# Nanobody design against a Streptomyces SRPBCC family protein

Target, an SRPBCC family protein from unclassified Streptomyces: MPDFEFSTHIDAPIERAWSVVSDIGGWPELTPSIDSVESLDTDSVLVGNRFSIKQPKLRQAVWTVTEIREGHSFTWESKSGGITTRGVHALTEENGGVKLTLSVHQSGVLAGIVGVLAGSTTRRYLSLEGNGIKKHSEQAAS

Starting nanobody, numbered sequentially along the chain: QVQLQESGGGLVQAGGSLRLSCAASGSSSELESAGWYRQAPGKQREFVAISWLELPLYAGSVKGRFTISRDNAKNTVYLQMNSLEPEDTAVYYCNVFISDVQYWGQGTQVTVSA

The predicted pose of the binder on its target:
């Protein structure tokens, strides 16, 4: 069970939505919850590839891809500040388009404290990212 | 080897202010998270405040009175404690994470008199 989850419907083909989701280097242009992304290995979403990501009011953190279902989902993890954060970006086909689900699970020594006290920030950043992906997927497809 | 230098405690009258400092030396890496816990006599250690990846988070009992800040160039975290109450009397322990390793300070006594 994730600690935090955001879901939204995208009126676009799954291939289009995946092209937006998997273009991690392009994310700063689609959401205010991400200031910058730097690929530390290659630009692709591949197991083991790392991305250095800066978000507002947070220090830069390195995210490592741990799982991928090409065209459908990827999972990545960041270990920093006494917490391991696992994030999942998943697309599933549904009537009229695709469902985007963003999930976060936190573990580690500080997970209880940070999860409780920073939960509103986590939910806000997830909604900003998810809505940005939705907008970009729907706008560029037309 | 990482060493923590704590300072800024002492005795103050109710309503007064103190500023705690915790400086980490012996590492070239920056602080990931840093903050304070406190323990009053006969009580369990409790969370006070933390700068988690620079996001300030506070226990409800100190929110609005205490402010956490940091100077990354000095690997130092500060706790500004305003409007102090006798209930704030405790030993305050600095806690930091550097390169995913947790470190604790030796503790700094804060005593608030009526």
């Amino acid at each position: 069970m994730p600690d935090f989850e955001f879901s939204t419907h995208i009126d676009a083909p799954i291939e289009r939505a995946w092209s937006v989701v998997s273009d991690i280097g392009g994310w700063p242009e689609l959401t205010p919850s991400i200031d910058s992304v730097e690929s530390l290995d290659t630009d692709s979403v591949l197991v083991g590839n790392r991305f250095s990501i800066k978000q507002p009011k947070l220090r830069q953190a390195v995210w490592t891809v741990t799982e991928i279902r090409e065209g459908h989902s990827f999972t990545w993890e960041s270990k920093s500040g006494g917490i391991t954060t696992r994030g999942v970006h998943a697309l599933t086909e549904e009537n009229g388009g695709v469902k985007l689900t963003l999930s976060v699970h936190q573990s580690g020594v500080l997970a209880g404290i940070v999860g409780v006290l920073a939960g509103s920030t986590t939910r806000r950043y997830l909604s900003l990212e998810g809505n940005g992906i939705k907008k970009h997927s729907e706008q560029a497809a037309s | 080897q990482v060493q923590l230098q704590e300072s800024g405690g002492g005795l103050v009258q109710a309503g007064g202010s103190l500023r705690l400092s915790c400086a980490a030396s012996g590492s070239s890496s920056e602080l990931e998270s840093a903050g304070w816990y406190r323990q009053a006599p006969g009580k369990q250690r409790e969370f006070v405040a933390i700068s988690w990846l620079e996001l300030p988070l506070y226990a409800g009992s100190v929110k609005g009175r205490f402010t956490i800040s940091r100077d990354n160039a000095k690997n130092t975290v500060y706790l500004q404690m305003n409007s102090l109450e006798p209930e704030d009397t405790a030993v305050y322990y600095c806690n930091v994470f550097i390169s995913d390793v947790q470190y604790w300070g030796q503790g700094t006594q804060v005593t608030v008199s009526a």

All structures and binding effects described here were predicted by computation, and none was measured.

## 1. S33F+W52F

With S33F+W52F, predicted affinity fell sharply. In the starting design, S33 (CDR1) and W52 (CDR2) both hydrogen-bonded to the backbone of target G81, and W52 also lay against target L58, I83 and V114. The mutant could not be placed reliably. Phenylalanine has no side-chain donor, which may explain the loss, though neither substitution was tested alone.

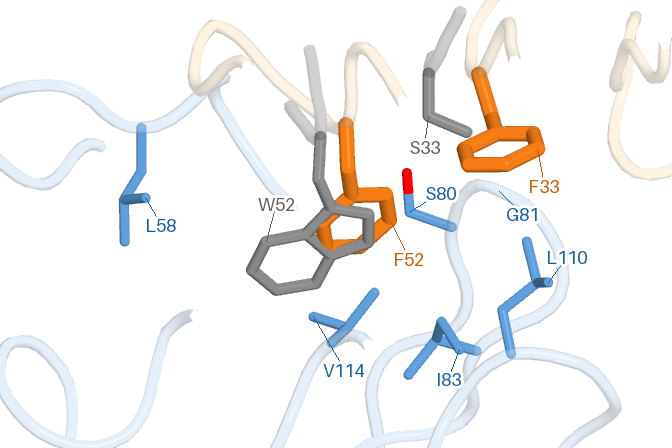
S33F+W52F near target G81, I83 and V114, with old side chains gray, new ones orange and target residues blue. Dashes in these pictures mark polar contacts in a single prediction; the text follows the consensus of the predictions, so the two can differ.

## 2. L53I+L57P

L53I+L57P, both in CDR2, ranked worse than the parent sequence. I53 touched target L58 but lost leucine's backbone hydrogen bond with target R59. L57 had covered the target's helical V114, L117 and A118, whereas P57 reached only L117. Reduced hydrophobic coverage may have outweighed a new backbone bond between binder E54 and target K57.

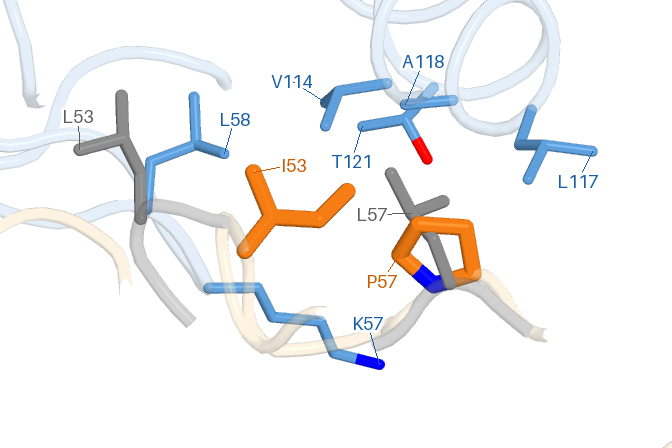
L53I+L57P near target L58, V114 and L117, with the old binder laid onto the new pose.

## 3. Y58F+F97Y

Computed binding went down with Y58F+F97Y. Binder position 58 only grazed target L117 with either ring. In CDR3, F97 had rested against target G81, G82, V109 and L110, and Y97 lost V109. An added hydroxyl may suit this largely nonpolar patch poorly.

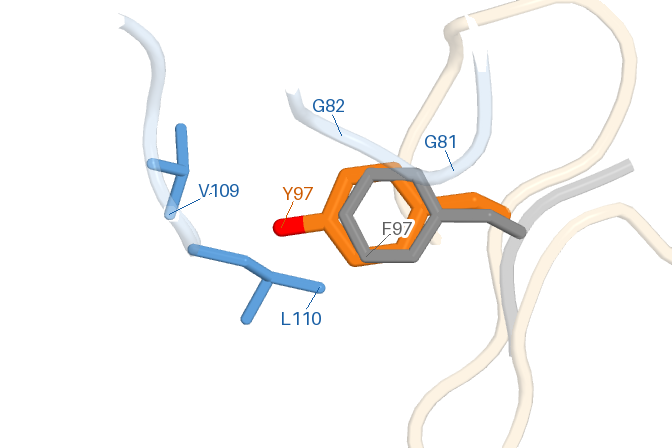
F97Y beside target G81, G82, V109 and L110.

## 4. L31I+F97Y

Predicted affinity was also lower for L31I+F97Y. In CDR1, L31 had hardly met target R59, while I31 hydrogen-bonded to it through the main chain. Y97, however, kept only target G82, so the new bond may not have made up for the lost packing.

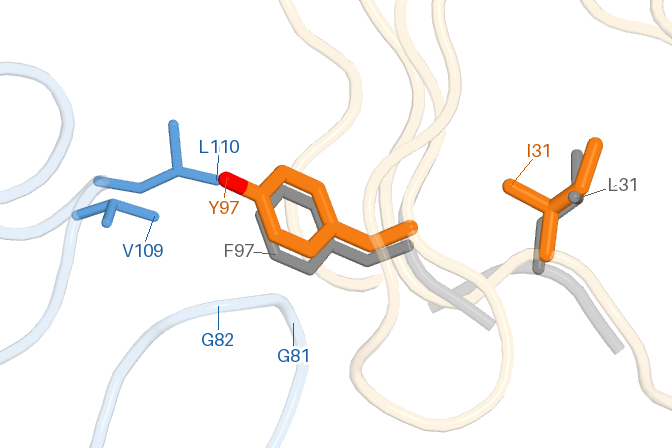
L31I+F97Y, shown with target G81, G82, V109 and L110.

## 5. E32H+F97M

E32H+F97M ranked far worse. The substitutions removed E32 of CDR1, which had hydrogen-bonded to the target's G81 backbone, and the aromatic ring beside target V109 and L110. No dependable pose emerged, leaving the share of each unclear.

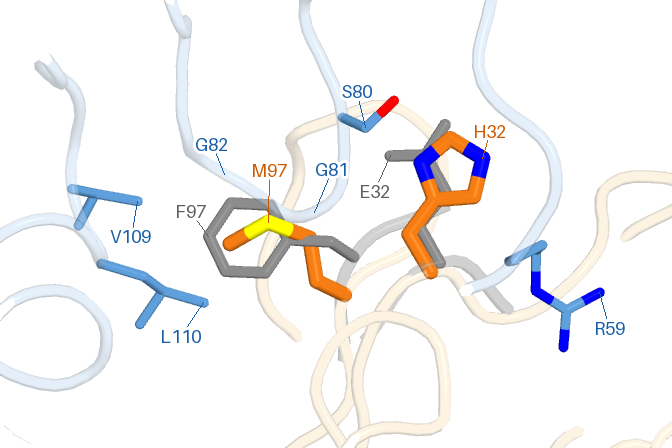
E32H+F97M near target R59, G81, V109 and L110.

## 6. L57V+Q102Y

Predicted affinity decreased steeply with L57V+Q102Y. Valine is shorter than the leucine that had spanned target V114, L117 and A118, and Q102 in CDR3 had only brushed target V109. Shorter reach is a possible cause, but the mutant's pose was too uncertain to confirm it.

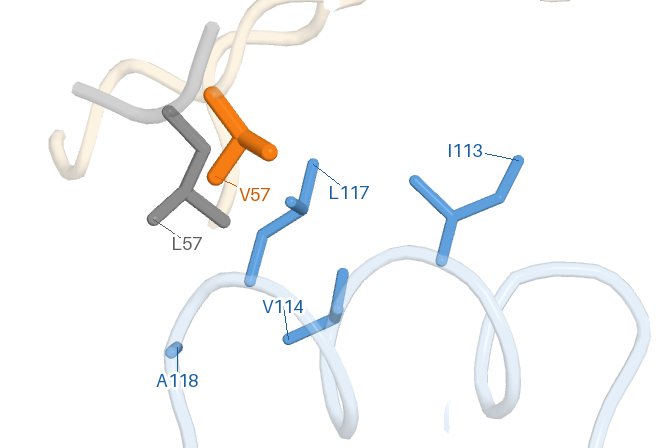
L57V beside target I113, V114, L117 and A118.

## 7. S33L+E54K

S33L+E54K lowered predicted affinity. L33 touched target G81 and L110 but gave up serine's hydrogen bond to G81. In CDR2, K54 retained glutamate's contact with target R59 and added target L58, bringing a positive charge to a basic loop. Despite gains elsewhere, binder Y37 and I50 lost target I113 and L110, respectively. Charge, the missing bond and disturbed packing could all have contributed.

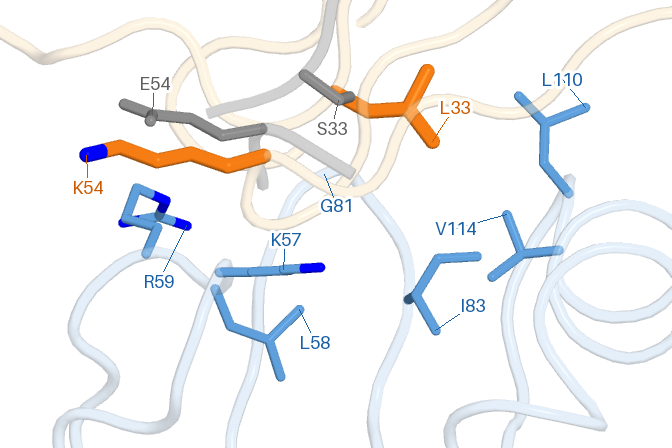
S33L+E54K near target L58, R59, G81 and L110.

## 8. E32R+D100L

Computed binding went down heavily for E32R+D100L, and no reliable complex was obtained. E32 had bonded to the target's G81 backbone, and D100 in CDR3 had formed a salt bridge with target K79. Removing these acids and adding an arginine probably made a poor match for a positively charged surface.

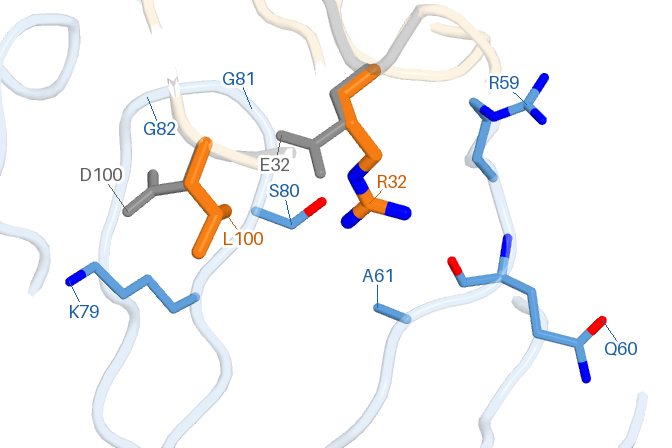
E32R+D100L laid onto the earlier design's pose, near target R59, K79 and G81.

## 9. L57M+F97Y

The L57M+F97Y mutant ranked worse. M57 still met target V114, L117 and A118, and Y97 kept all of phenylalanine's partners, so the contacts did not explain the result. Every mutant containing F97Y had lost ground, which cast suspicion on tyrosine without isolating it.

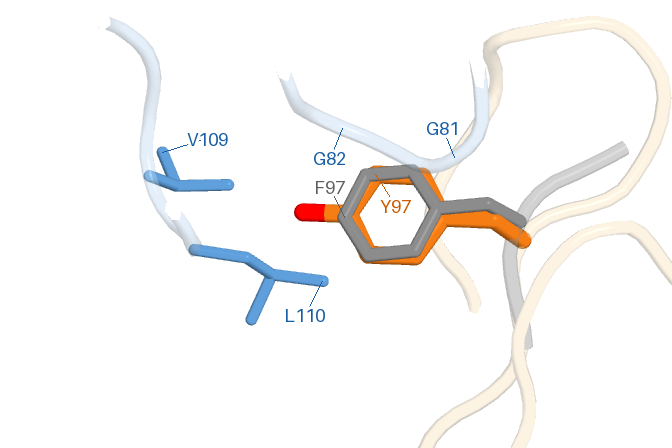
F97Y with target G81, G82, V109 and L110.

## 10. L53Q+F97M

Predicted affinity was about unchanged with L53Q+F97M, and the parent sequence was retained. Where L53 had paired with target R59 through the main chain, Q53 hydrogen-bonded to the R59 backbone and to target S80. Binder E54 gained a backbone bond with target K57. Meanwhile, M97 kept only target G82 and L110, and binder E32 and S33 lost their bonds to target G81. Gains and losses may have cancelled.

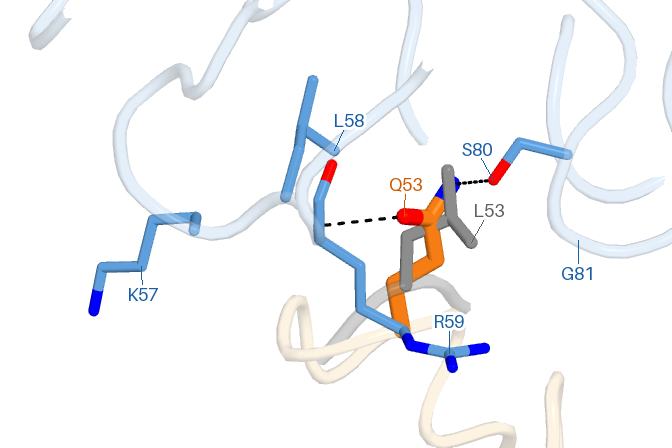
L53Q among target K57, L58, R59, S80 and G81.

## 11. E54N+L55K

With E54N+L55K in CDR2, predicted affinity decreased. N54 stayed against target R59 without glutamate's charge. K55 kept leucine's contact with target L58, reached target A118 and hydrogen-bonded to target T121, while binder W52 lost L58. The added contacts may have counted for less than making the binder more positive near target K57 and R59.

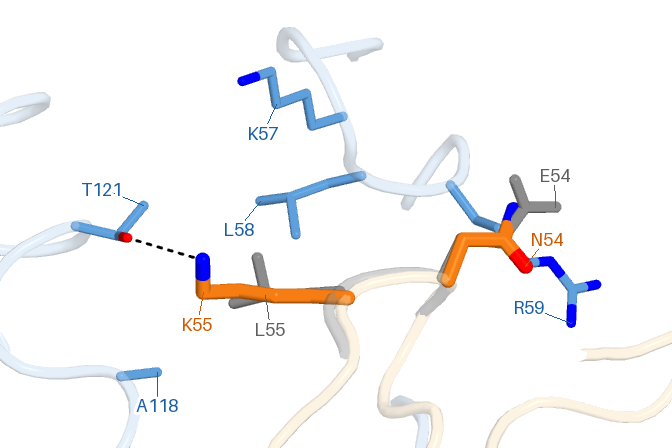
E54N+L55K near target K57, L58, R59 and T121.

## 12. L55I+Y58D

L55I+Y58D ranked below the parent sequence. I55 touched target L58 as leucine had, and D58, like tyrosine, scarcely met target L117. The losses were nearby: binder W52 left target L58, and binder L53 lost its backbone bond with target R59. Either substitution might have shifted CDR2.

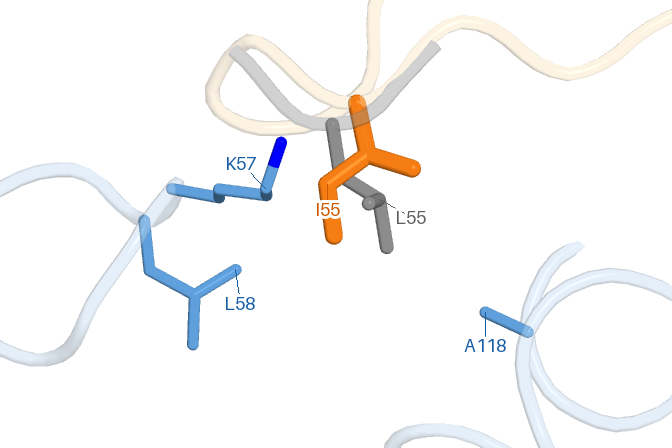
L55I beside target K57, L58 and A118.

## 13. L55R+F97H

Predicted affinity was much lower for L55R+F97H, whose pose remained unresolved. Arginine replaced a leucine that had lain against target L58, plausibly inviting repulsion from neighboring target K57 and R59. Histidine offered a smaller, more polar ring for target V109 and L110. Either could have been costly.

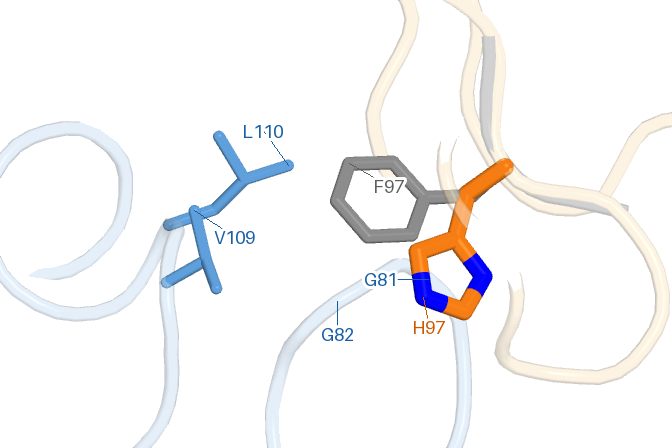
F97H laid onto the earlier design's pose, with target G81, G82, V109 and L110.

## 14. E32D+L53Q

Predicted affinity rose with E32D+L53Q, which became the parent sequence. D32 preserved glutamate's bond to the target's G81 backbone and added one to target S80. Q53, unlike leucine, also hydrogen-bonded to S80, while bonding to the target's R59 backbone and touching target L58 and G81. Binder E54 and L55 gained backbone bonds with target K57, although binder S33 lost its bond to G81 and F97 moved off that glycine.

Polar side chains seemed to suit these loops. Compared with mutant 10, this one had both D32 and the original F97, so the gain could not be assigned to one residue.

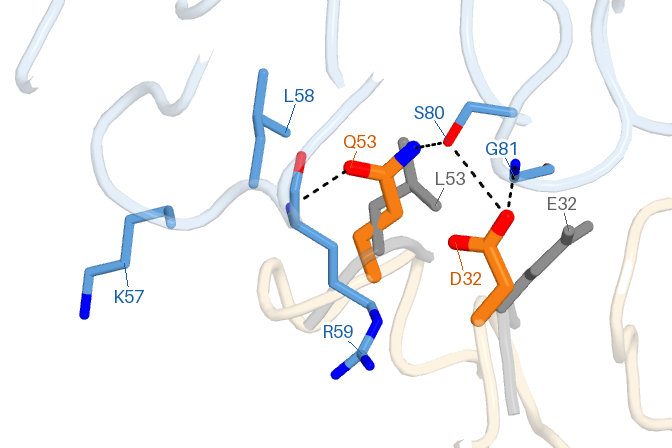
E32D+L53Q near target R59, S80 and G81.

## 15. S33N+L55E

Added to that parent sequence, S33N+L55E increased predicted affinity and was kept. S33 had by then been only marginally in contact with target G81 and L110. N33 hydrogen-bonded to target R59, S80 and the G81 backbone, and touched L110. Its amide can both donate and accept hydrogen bonds, which the phenylalanine and leucine side chains tried earlier cannot.

E55 exchanged leucine's backbone bond with target K57 and contact with target T121 for a salt bridge to K57. Binder D32 and E54 gained salt bridges to target R59 and K54, respectively. Together these probably outweighed the loss of binder E30's bridge to R59 and of W52's contacts with target L58 and G81.

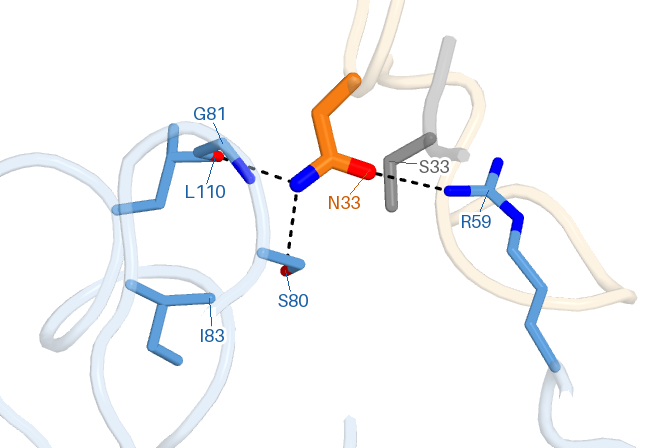
S33N among target R59, S80, G81 and L110.

## What the predictions favor

The best design carried E32D+S33N+L53Q+L55E, ranked far better than the start and had a confidently predicted interface.

Final sequence: QVQLQESGGGLVQAGGSLRLSCAASGSSSELDNAGWYRQAPGKQREFVAISWQEEPLYAGSVKGRFTISRDNAKNTVYLQMNSLEPEDTAVYYCNVFISDVQYWGQGTQVTVSA

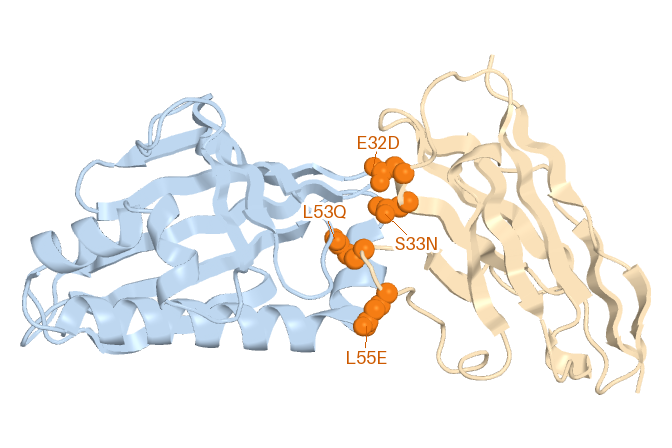
The final complex, with the target pale blue, the binder pale orange and side chains that differ from the start as orange spheres.

The predictions favor acids facing the target's basic residues: binder D32 at R59, binder E54 at K54 and binder E55 at K57. They also favor compact hydrogen-bonding groups, binder D32 and N33, at the target's S80 and G81 loop, with binder Q53 bonding to target R59.

The target's helical patch appears to need hydrophobic cover. Binder Y37 and F47 met I113, I50 met L110, W52 met V114 and the strand residue I83, and L57 met V114 and L117. Binder F97 spanned target G81, G82, V109 and L110. No mutant that replaced W52, L57 or F97 ranked better, while framework Y37 and F47, and I50 in CDR2, were never varied.

The predictions argue against basic residues at binder positions 32, 54 and 55, bulky nonpolar ones at 33, shorter side chains at 57, and tyrosine or histidine at 97. All substitutions were tested in pairs, so these single-position preferences remain inferences.